Researcher: The target is a fibroblast growth factor from Otophysi, possibly a single domain of it: MEASGGQAGVQDYRRRTRLHCLNGGYHLLILPDGAVQGSREEEHRYSVLRIKAVSPGVVVIEGVEAGRFLSMSEDGTLYGSPSVTDESYFLERIEENHYNTYQSQKYGPNWYVGLKKNGNPKNGSRTHIGQKAIFFLPLQLDQMKD

The starting design is a 75-residue minibinder: ELKLTLEVLGNGKLRFPNGEIYSSEESNTKDPDLAEKITNRLLADIIQMLEKYFDDVDVEFSKDGKTVTIIGTNQ

Computed backbone of the complex, before any changes:
Amino acid sequence: MEASGGQAGVQDYRRRTRLHCLNGGYHLLILPDGAVQGSREEEHRYSVLRIKAVSPGVVVIEGVEAGRFLSMSEDGTLYGSPSVTDESYFLERIEENHYNTYQSQKYGPNWYVGLKKNGNPKNGSRTHIGQKAIFFLPLQLDQMKD
Amino acid sequence: ELKLTLEVLGNGKLRFPNGEIYSSEESNTKDPDLAEKITNRLLADIIQMLEKYFDDVDVEFSKDGKTVTIIGTNQ
Repeated sequence: MEASGGQAGVQDYRRRTRLHCLNGGYHLLILPDGAVQGSREEEHRYSVLRIKAVSPGVVVIEGVEAGRFLSMSEDGTLYGSPSVTDESYFLERIEENHYNTYQSQKYGPNWYVGLKKNGNPKNGSRTHIGQKAIFFLPLQLDQMKD
Repeated sequence: ELKLTLEVLGNGKLRFPNGEIYSSEESNTKDPDLAEKITNRLLADIIQMLEKYFDDVDVEFSKDGKTVTIIGTNQ
């Protein structure tokens, strides 16, 4: 991942990514009103995310267009928060099937980000590591435009 | 819909409603972390099998963690 405008060897590591869910082929959306949904639209504006590591294995996930941060409430509901809170931290793991999972750092254990086959978000309290719903393939967007 | 509630036995084994025990060769460990890992693998096997027949599979643990309910639904 890089953003380069002719700088010698320096790339912007603020990569933009879409998260493609194995279950149903939806991209994760963070909407301006804070709703989290899935869309099969190939290049949906609200599917562009910025994923930043804040410590080893811990990330914050920002919806770039909405300006909101993926979060999970105490009852397992996914939402987009206008600021980073302690509900906005996720454990990012690359699993044996080469997809990523994202678990709430605060709640659980084992409450994952997931999308149902109809594109609606799953409640984290109803997720399990064995489900397609929680596996995401990060698709990096090309940031090098001159 | 299918609703299946299993007992989590705490040693890497699950019990089906008919009383049959589902386990692996690695079950019967006294290590609680390993027992949980084995239980999760066994649950994943069941979930993946159900995903062949159902559009959605929900997994809900009881409050005390002694049972798990797996719900398969079609749209």

How does it sit?

Modeller: All structures and effects on binding here are computed, with no assay behind them. The binder sets helix 1 and strand 4 against a site made mostly of loops; residues numbered above 100 are the target's. Asn40, Leu43, Ile47, Val59 and Phe61 surround target His128, and Glu51 hydrogen-bonds to the Lys132 backbone. On the strand, Asp55 forms a salt bridge with Lys117, and Asp58 pairs with Lys122 and Arg126. Each mutant is built on the reference, the best design so far.

Researcher: Do Asn40Ser and Gln48Ser, both in the helix, improve or spoil binding?

Modeller: They are predicted to improve it. Ser40 gives up the hydrogen bond to target His128, but Ser48 gains one to the Gly130 backbone, which glutamine only grazed, and binder Ala44 settles against Ile129. Smaller side chains may let the helix sit closer. This becomes the reference.

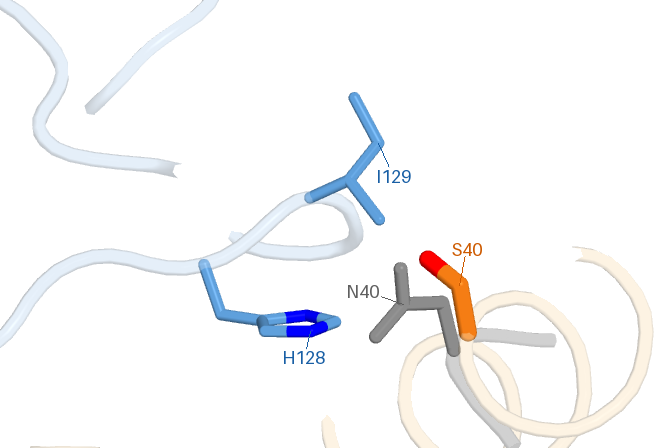
Asn40Ser near target His128 and Ile129, with the old side chain gray, the new one orange and target residues blue. These views use one predicted model apiece and draw its polar contacts as dashes; the description keeps to bonds found in a majority of the models.

Researcher: Does the Ser48Ala, Glu51Lys mutant gain or lose affinity?

Modeller: It loses a great deal of predicted affinity, and has no reliable pose. Alanine lacks the hydroxyl that bonded to target Gly130, and Lys51 brings positive charge toward Lys132, where repulsion is plausible. The reference stays.

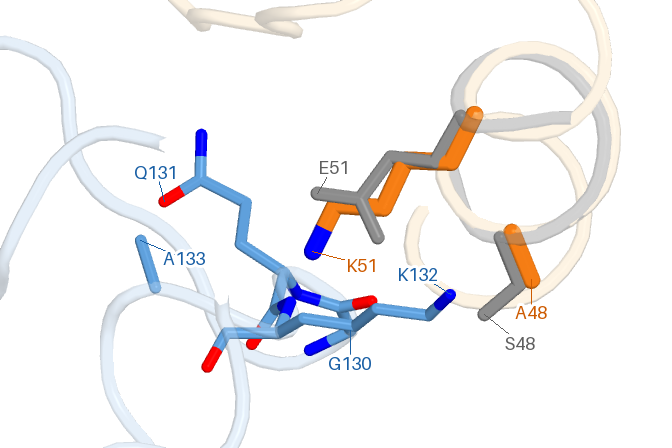
Glu51Lys and Ser48Ala overlaid on the reference pose, near target Gly130, Gln131 and Lys132.

Researcher: Which way do Ser40Asp, Ser48Glu and Glu51Gln shift affinity?

Modeller: Upward, by prediction. Asp40 restores a hydrogen bond to target His128 and touches Ile129. Glu48 rests on Gly130 without serine's bond, while Gln51 bonds to the backbones of both Gly130 and Lys132. Its amide can donate as well as accept, which may suit exposed backbone. All three carry forward, with no way to divide the credit.

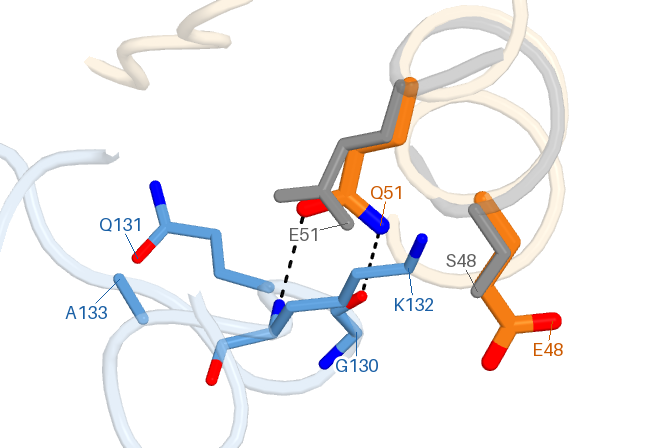
Glu51Gln and Ser48Glu near target Gly130, Gln131 and Lys132.

Researcher: Does the Gln51Ile, Asp58Ser mutant lose affinity?

Modeller: Yes, heavily in the prediction, which cannot place it with confidence. Isoleucine's side chain cannot make glutamine's hydrogen bonds, and serine has no charge to offer target Lys122 and Arg126. Either could be responsible.

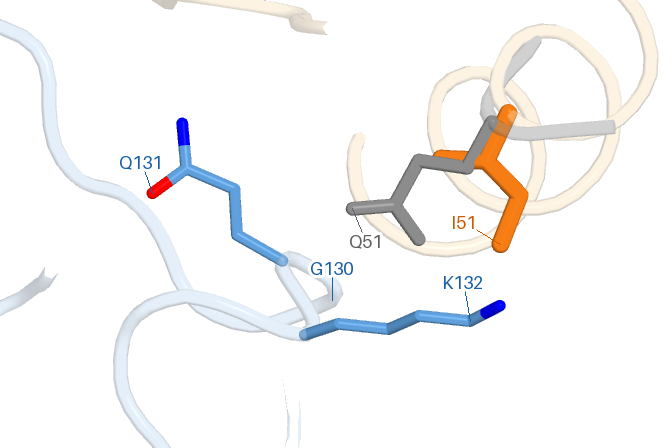
Gln51Ile overlaid on the reference pose, near target Gly130, Gln131 and Lys132.

Researcher: Do Asp40Tyr and Leu43Glu help or harm binding?

Modeller: They are expected to help. Tyr40 spreads across target Asn110, His128 and Ile129 and bonds to the Ile129 backbone, while Glu43 takes over hydrogen bonding to His128, which leucine could only touch. Binder Val59 gains side contact with Arg126 and Thr127, though it and Val57 lose backbone bonds to Arg126 and Lys122, and Ala44 leaves Ile129. The two mutations may work by widening coverage while keeping a polar partner for His128. This is the new reference.

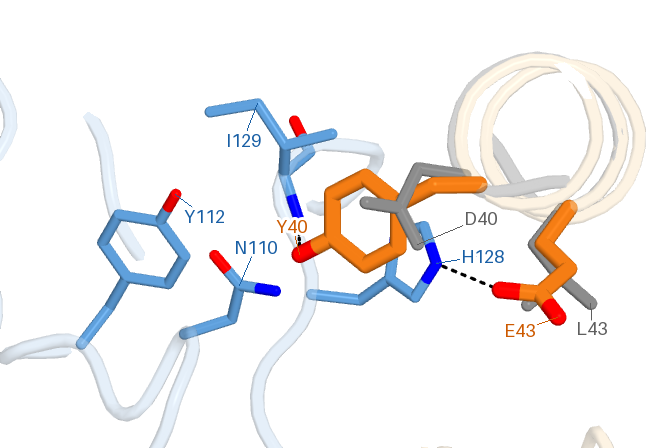
Asp40Tyr and Leu43Glu near target Asn110, Tyr112, His128 and Ile129.

Researcher: Is affinity gained or lost with Ala44His, Glu48Tyr and, in strand 5, Ile71Phe?

Modeller: Predicted affinity is lost, by a wide margin. His44 reaches target Ile129 and Gly130, but Tyr48 finds no lasting contact, and binder Asp55 sits less snugly against Lys117. Phe71, like isoleucine, only skims Arg126. The added bulk may fit poorly.

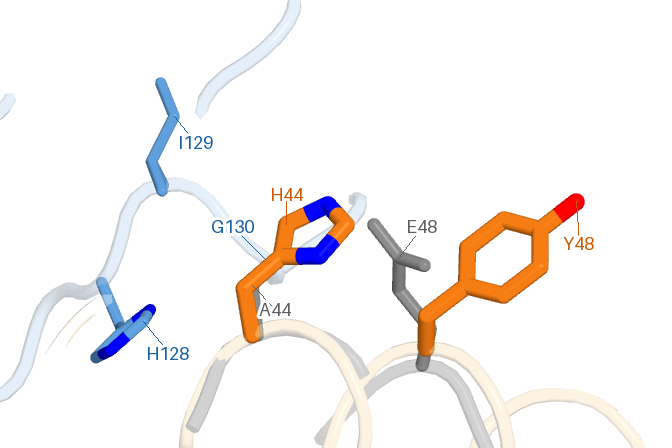
Ala44His and Glu48Tyr near target His128, Ile129 and Gly130.

Researcher: In which direction do Glu43Gln and Asp58Asn move affinity?

Modeller: It likely drops steeply. Gln43 keeps the same contacts with target His128, but Asn58 trades the salt bridges to Lys122 and Arg126 for a hydrogen bond to Lys122. Binder Asp56 also loses its bond to the Lys117 backbone. Both mutations roughly preserve shape, so the lost negative charge is a reasonable suspect.

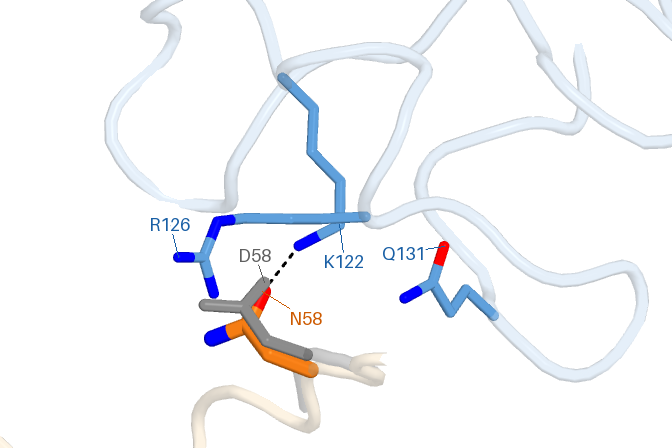
Asp58Asn near target Lys122, Arg126 and Gln131.

Researcher: Do Ile47Ser and Val59Ile cost affinity?

Modeller: Yes, the model predicts a clear loss. Ile47 spans target His128, Gly130 and Gln131, whereas serine reaches only Gly130. Ile59 leaves Thr127, although its backbone bond to Arg126 returns, as does Val57's to Lys122. Those bonds apparently do not make up for the thinner packing.

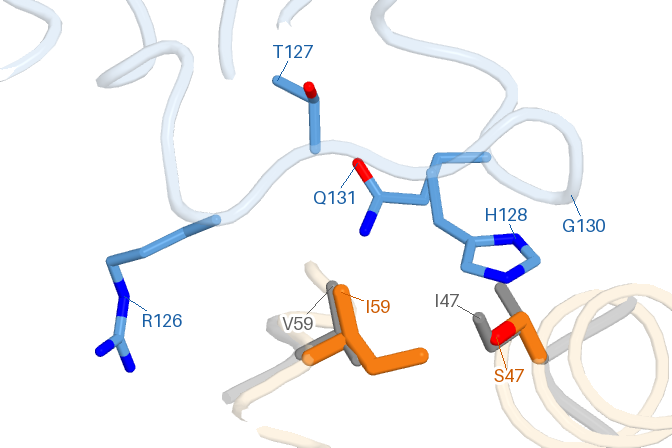
Val59Ile and Ile47Ser near target Arg126, Thr127, His128, Gly130 and Gln131.

Researcher: Do Tyr40Ile, Glu43Asn and Glu60Pro improve or spoil binding?

Modeller: They are predicted to spoil it badly, leaving the pose uncertain. Isoleucine lacks tyrosine's reach and hydroxyl, and asparagine may fall short of target His128. Proline removes Glu60's salt bridge to Arg126 and could distort the strand.

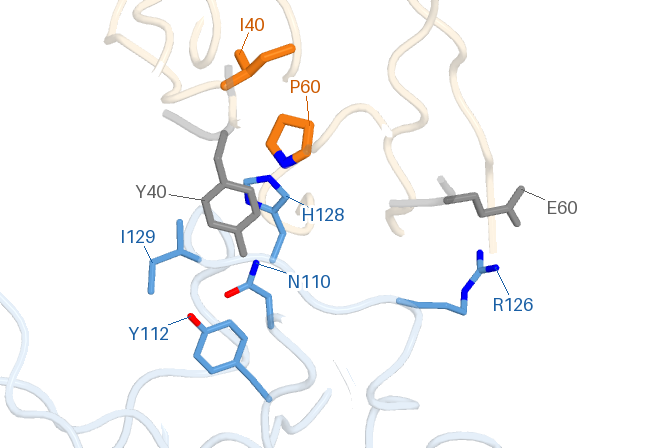
Tyr40Ile and Glu60Pro overlaid on the reference pose, near target Asn110, Arg126, His128 and Ile129.

Researcher: Does a mutant with Tyr40Ser, Asp58Trp and Gln75Tyr gain or lose affinity?

Modeller: It is expected to lose a lot, and no dependable pose emerges. Ser40 served in an earlier reference but covers little surface, and Trp58 puts a neutral ring where target Lys122 and Arg126 had an acid. The effect of replacing Gln75, which touches Asn118 from the binder's end, cannot be separated out.

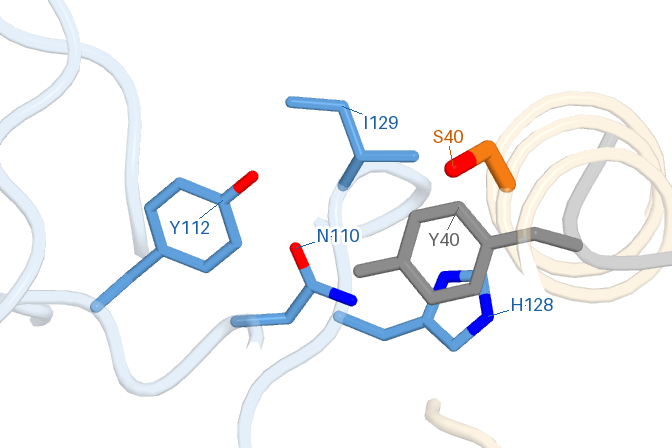
Tyr40Ser overlaid on the reference pose, near target Asn110, His128 and Ile129.

Researcher: Which way does affinity go with Tyr40His and Glu48Tyr?

Modeller: Sharply downward, in the model. His40 bonds to target His128 but reaches neither Asn110 nor Ile129, and Tyr48 only brushes Gly130. A ring at 40 seems insufficient by itself, though Tyr48 could share the blame.

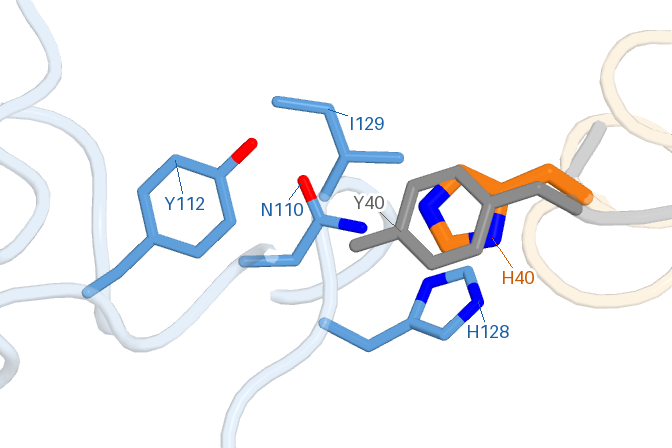
Tyr40His near target Asn110, His128 and Ile129.

Researcher: Does the Ile47Ser, Glu48Asn mutant lose affinity?

Modeller: Yes, the predicted loss is large, with no trustworthy pose. Both mutations shorten side chains lying over target Gly130, probably weakening the helix's seat. Ser47 fared less badly alongside Ile59, so its partner mutation appears to matter.

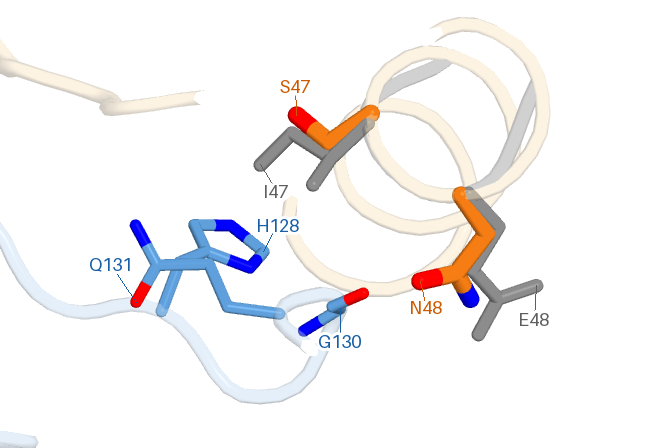
Ile47Ser and Glu48Asn overlaid on the reference pose, near target His128, Gly130 and Gln131.

Researcher: Is binding improved or spoiled by Glu43Leu with Glu60Ala?

Modeller: The prediction has it badly spoiled. Leu43 touches target His128 without a hydrogen bond, and Ala60 gives up the Arg126 salt bridge. Binder Tyr40 loses its bond to Ile129, and Ile47 and Gln51 lose some contact. New interactions elsewhere, including a salt bridge from Asp56 to Lys122, do not seem to compensate.

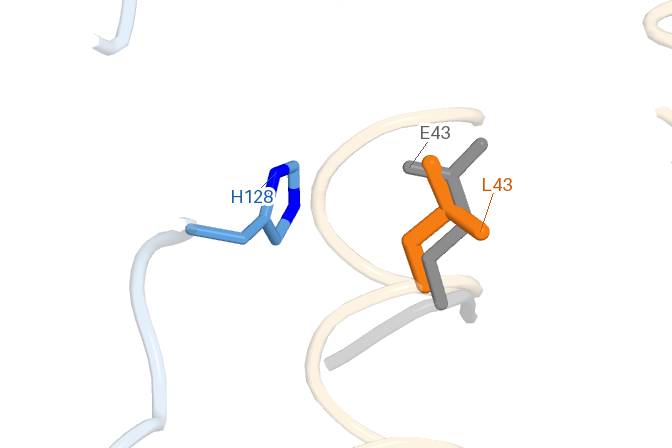
Glu43Leu beside target His128.

Researcher: Do Glu43Phe and Val59Leu bring a gain or a loss?

Modeller: A large predicted loss. Phe43 lies against target His128 but cannot match glutamate's hydrogen bond, and Leu59 keeps His128 while leaving Arg126 and Thr127. Tyr40 loses its Ile129 bond, as it did with Leu43, hinting that a polar residue at 43 helps position it.

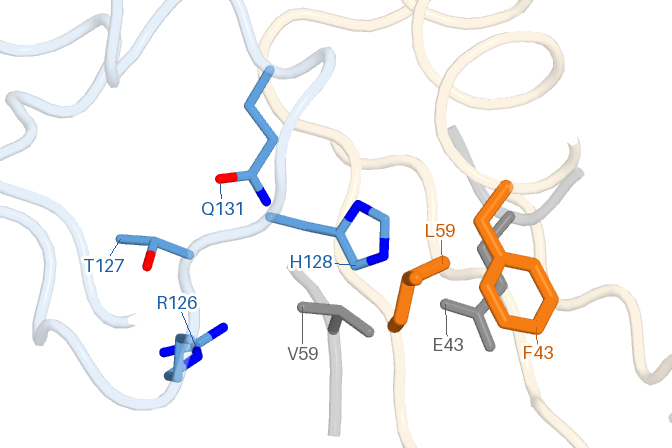
Val59Leu and Glu43Phe near target Arg126, Thr127 and His128.

Researcher: Where do Tyr40Arg and Glu48Ala take affinity?

Modeller: Far downward, the model suggests. Arg40 hardly meets target His128 and Ile129, and Ala48 has no stable contact. Binder Gln51 and Val59 also lose packing. Flexible arginine probably replaces a flat ring poorly, and both mutations make the binder more positive against a basic site.

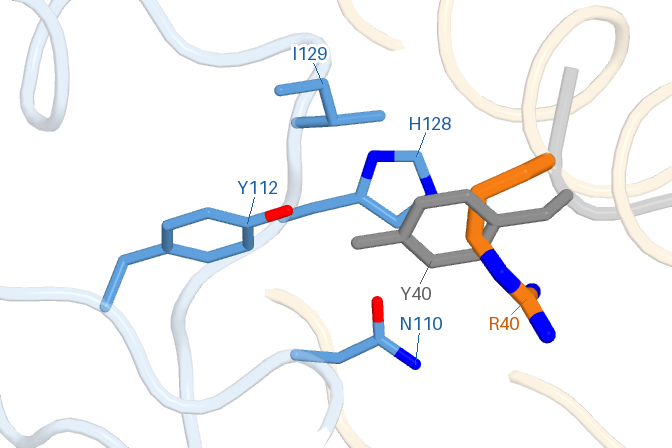
Tyr40Arg near target Asn110, His128 and Ile129.

Researcher: Is affinity lost with Val59Trp and Gln75Asp?

Modeller: Yes, much of it by prediction, and the placement is unreliable. Valine nestles against target Arg126, Thr127 and His128, where tryptophan may be too large. Asp75 also alters the contact with Asn118, so crowding is only one candidate.

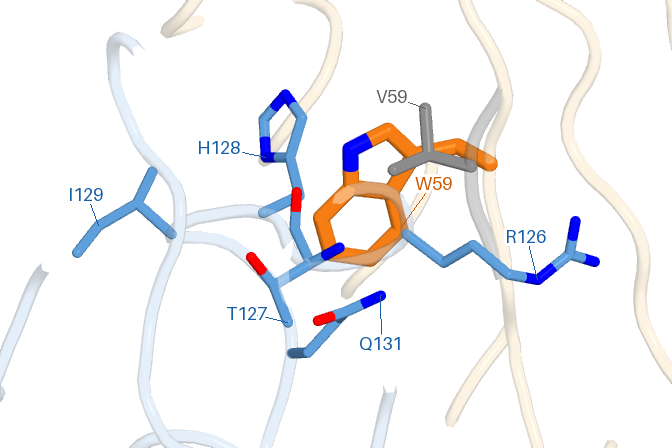
Val59Trp overlaid on the reference pose, near target Arg126, Thr127 and His128.

Researcher: Do Glu43Thr and Asp58Tyr improve or spoil binding?

Modeller: They likely spoil it severely, and the model settles on no convincing pose. Threonine may be too short to bond to target His128, and tyrosine cannot form salt bridges with Lys122 and Arg126.

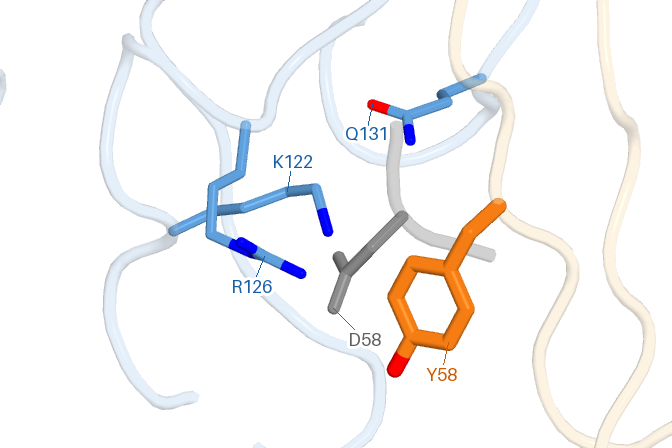
Asp58Tyr near target Lys122, Arg126 and Gln131.

Researcher: Does the Ile47Arg, Asp55Arg, Val57Trp mutant gain or lose affinity?

Modeller: Its predicted affinity falls far, and its pose is doubtful. Arg55 turns an attraction to target Lys117 into likely repulsion, and Arg47 puts charge into a packed spot. Val57 bonds to Gln131 through its backbone, which a bulky tryptophan might push away.

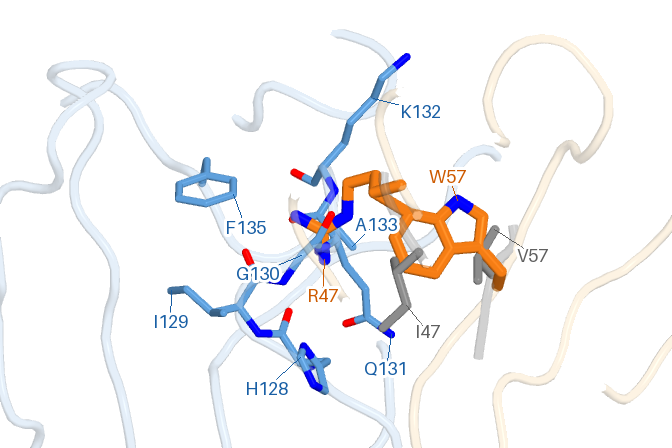
Ile47Arg and Val57Trp overlaid on the reference pose, near target His128, Gly130, Gln131 and Lys132.

Researcher: Which way do Ala44Leu, Asp58Glu and Glu60Gln shift affinity?

Modeller: Strongly downward in the prediction, without a credible pose. Leu44 may crowd the target loop around Ile129, and Gln60 lacks the charge for a salt bridge to Arg126. Glu58 keeps its charge but is longer; whether that hurts cannot be told from this combination.

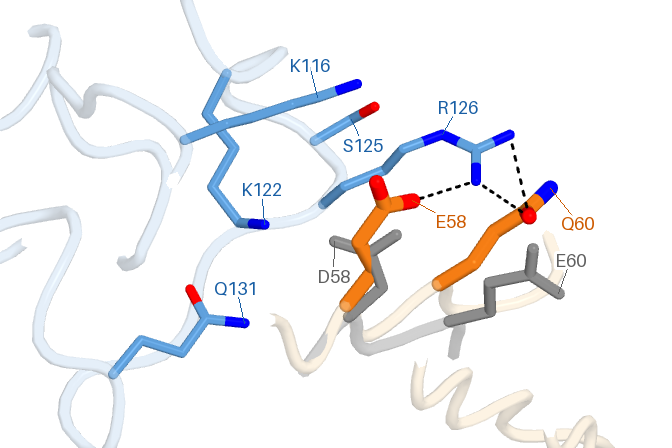
Asp58Glu and Glu60Gln near target Lys122, Arg126 and Gln131.

Researcher: Which design is best overall?

Modeller: The reference set by Asp40Tyr and Leu43Glu. Relative to the start it carries Asn40Tyr, Leu43Glu, Gln48Glu and Glu51Gln, and it is predicted to bind far better, with a confidently modelled interface.

Its sequence is: ELKLTLEVLGNGKLRFPNGEIYSSEESNTKDPDLAEKITYRLEADIIEMLQKYFDDVDVEFSKDGKTVTIIGTNQ

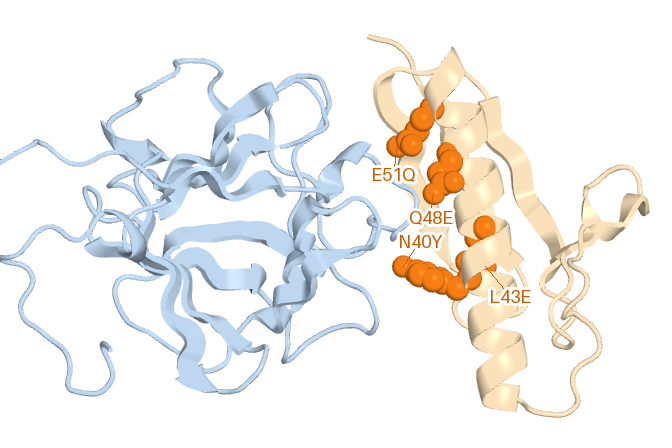
The final complex, with the target pale blue, the binder pale orange and side chains that differ from the start as orange spheres.

Researcher: What does this target want from a binder?

Modeller: The predictions favor a helix fitted to the target's His128 to Lys132 stretch, beside an acidic strand. Mutations always came in groups, so each preference is an inference.

On the helix, they favor tyrosine at 40 to reach Asn110 and Ile129, a hydrogen-bonding glutamate at 43 for His128, and hydrophobic isoleucine at 47. Position 44 seems best kept small, glutamate suits 48, and glutamine at 51 engages exposed backbone. On the strand, they favor aspartates at 55 and 58 and glutamate at 60, facing Lys117, Lys122 and Arg126, with compact valines at 57 and 59.

They argue against neutralizing those acids, adding positive charge, making 43 or 51 hydrophobic, shrinking 47, or putting bulky side chains at 44, 48, 57 or 59.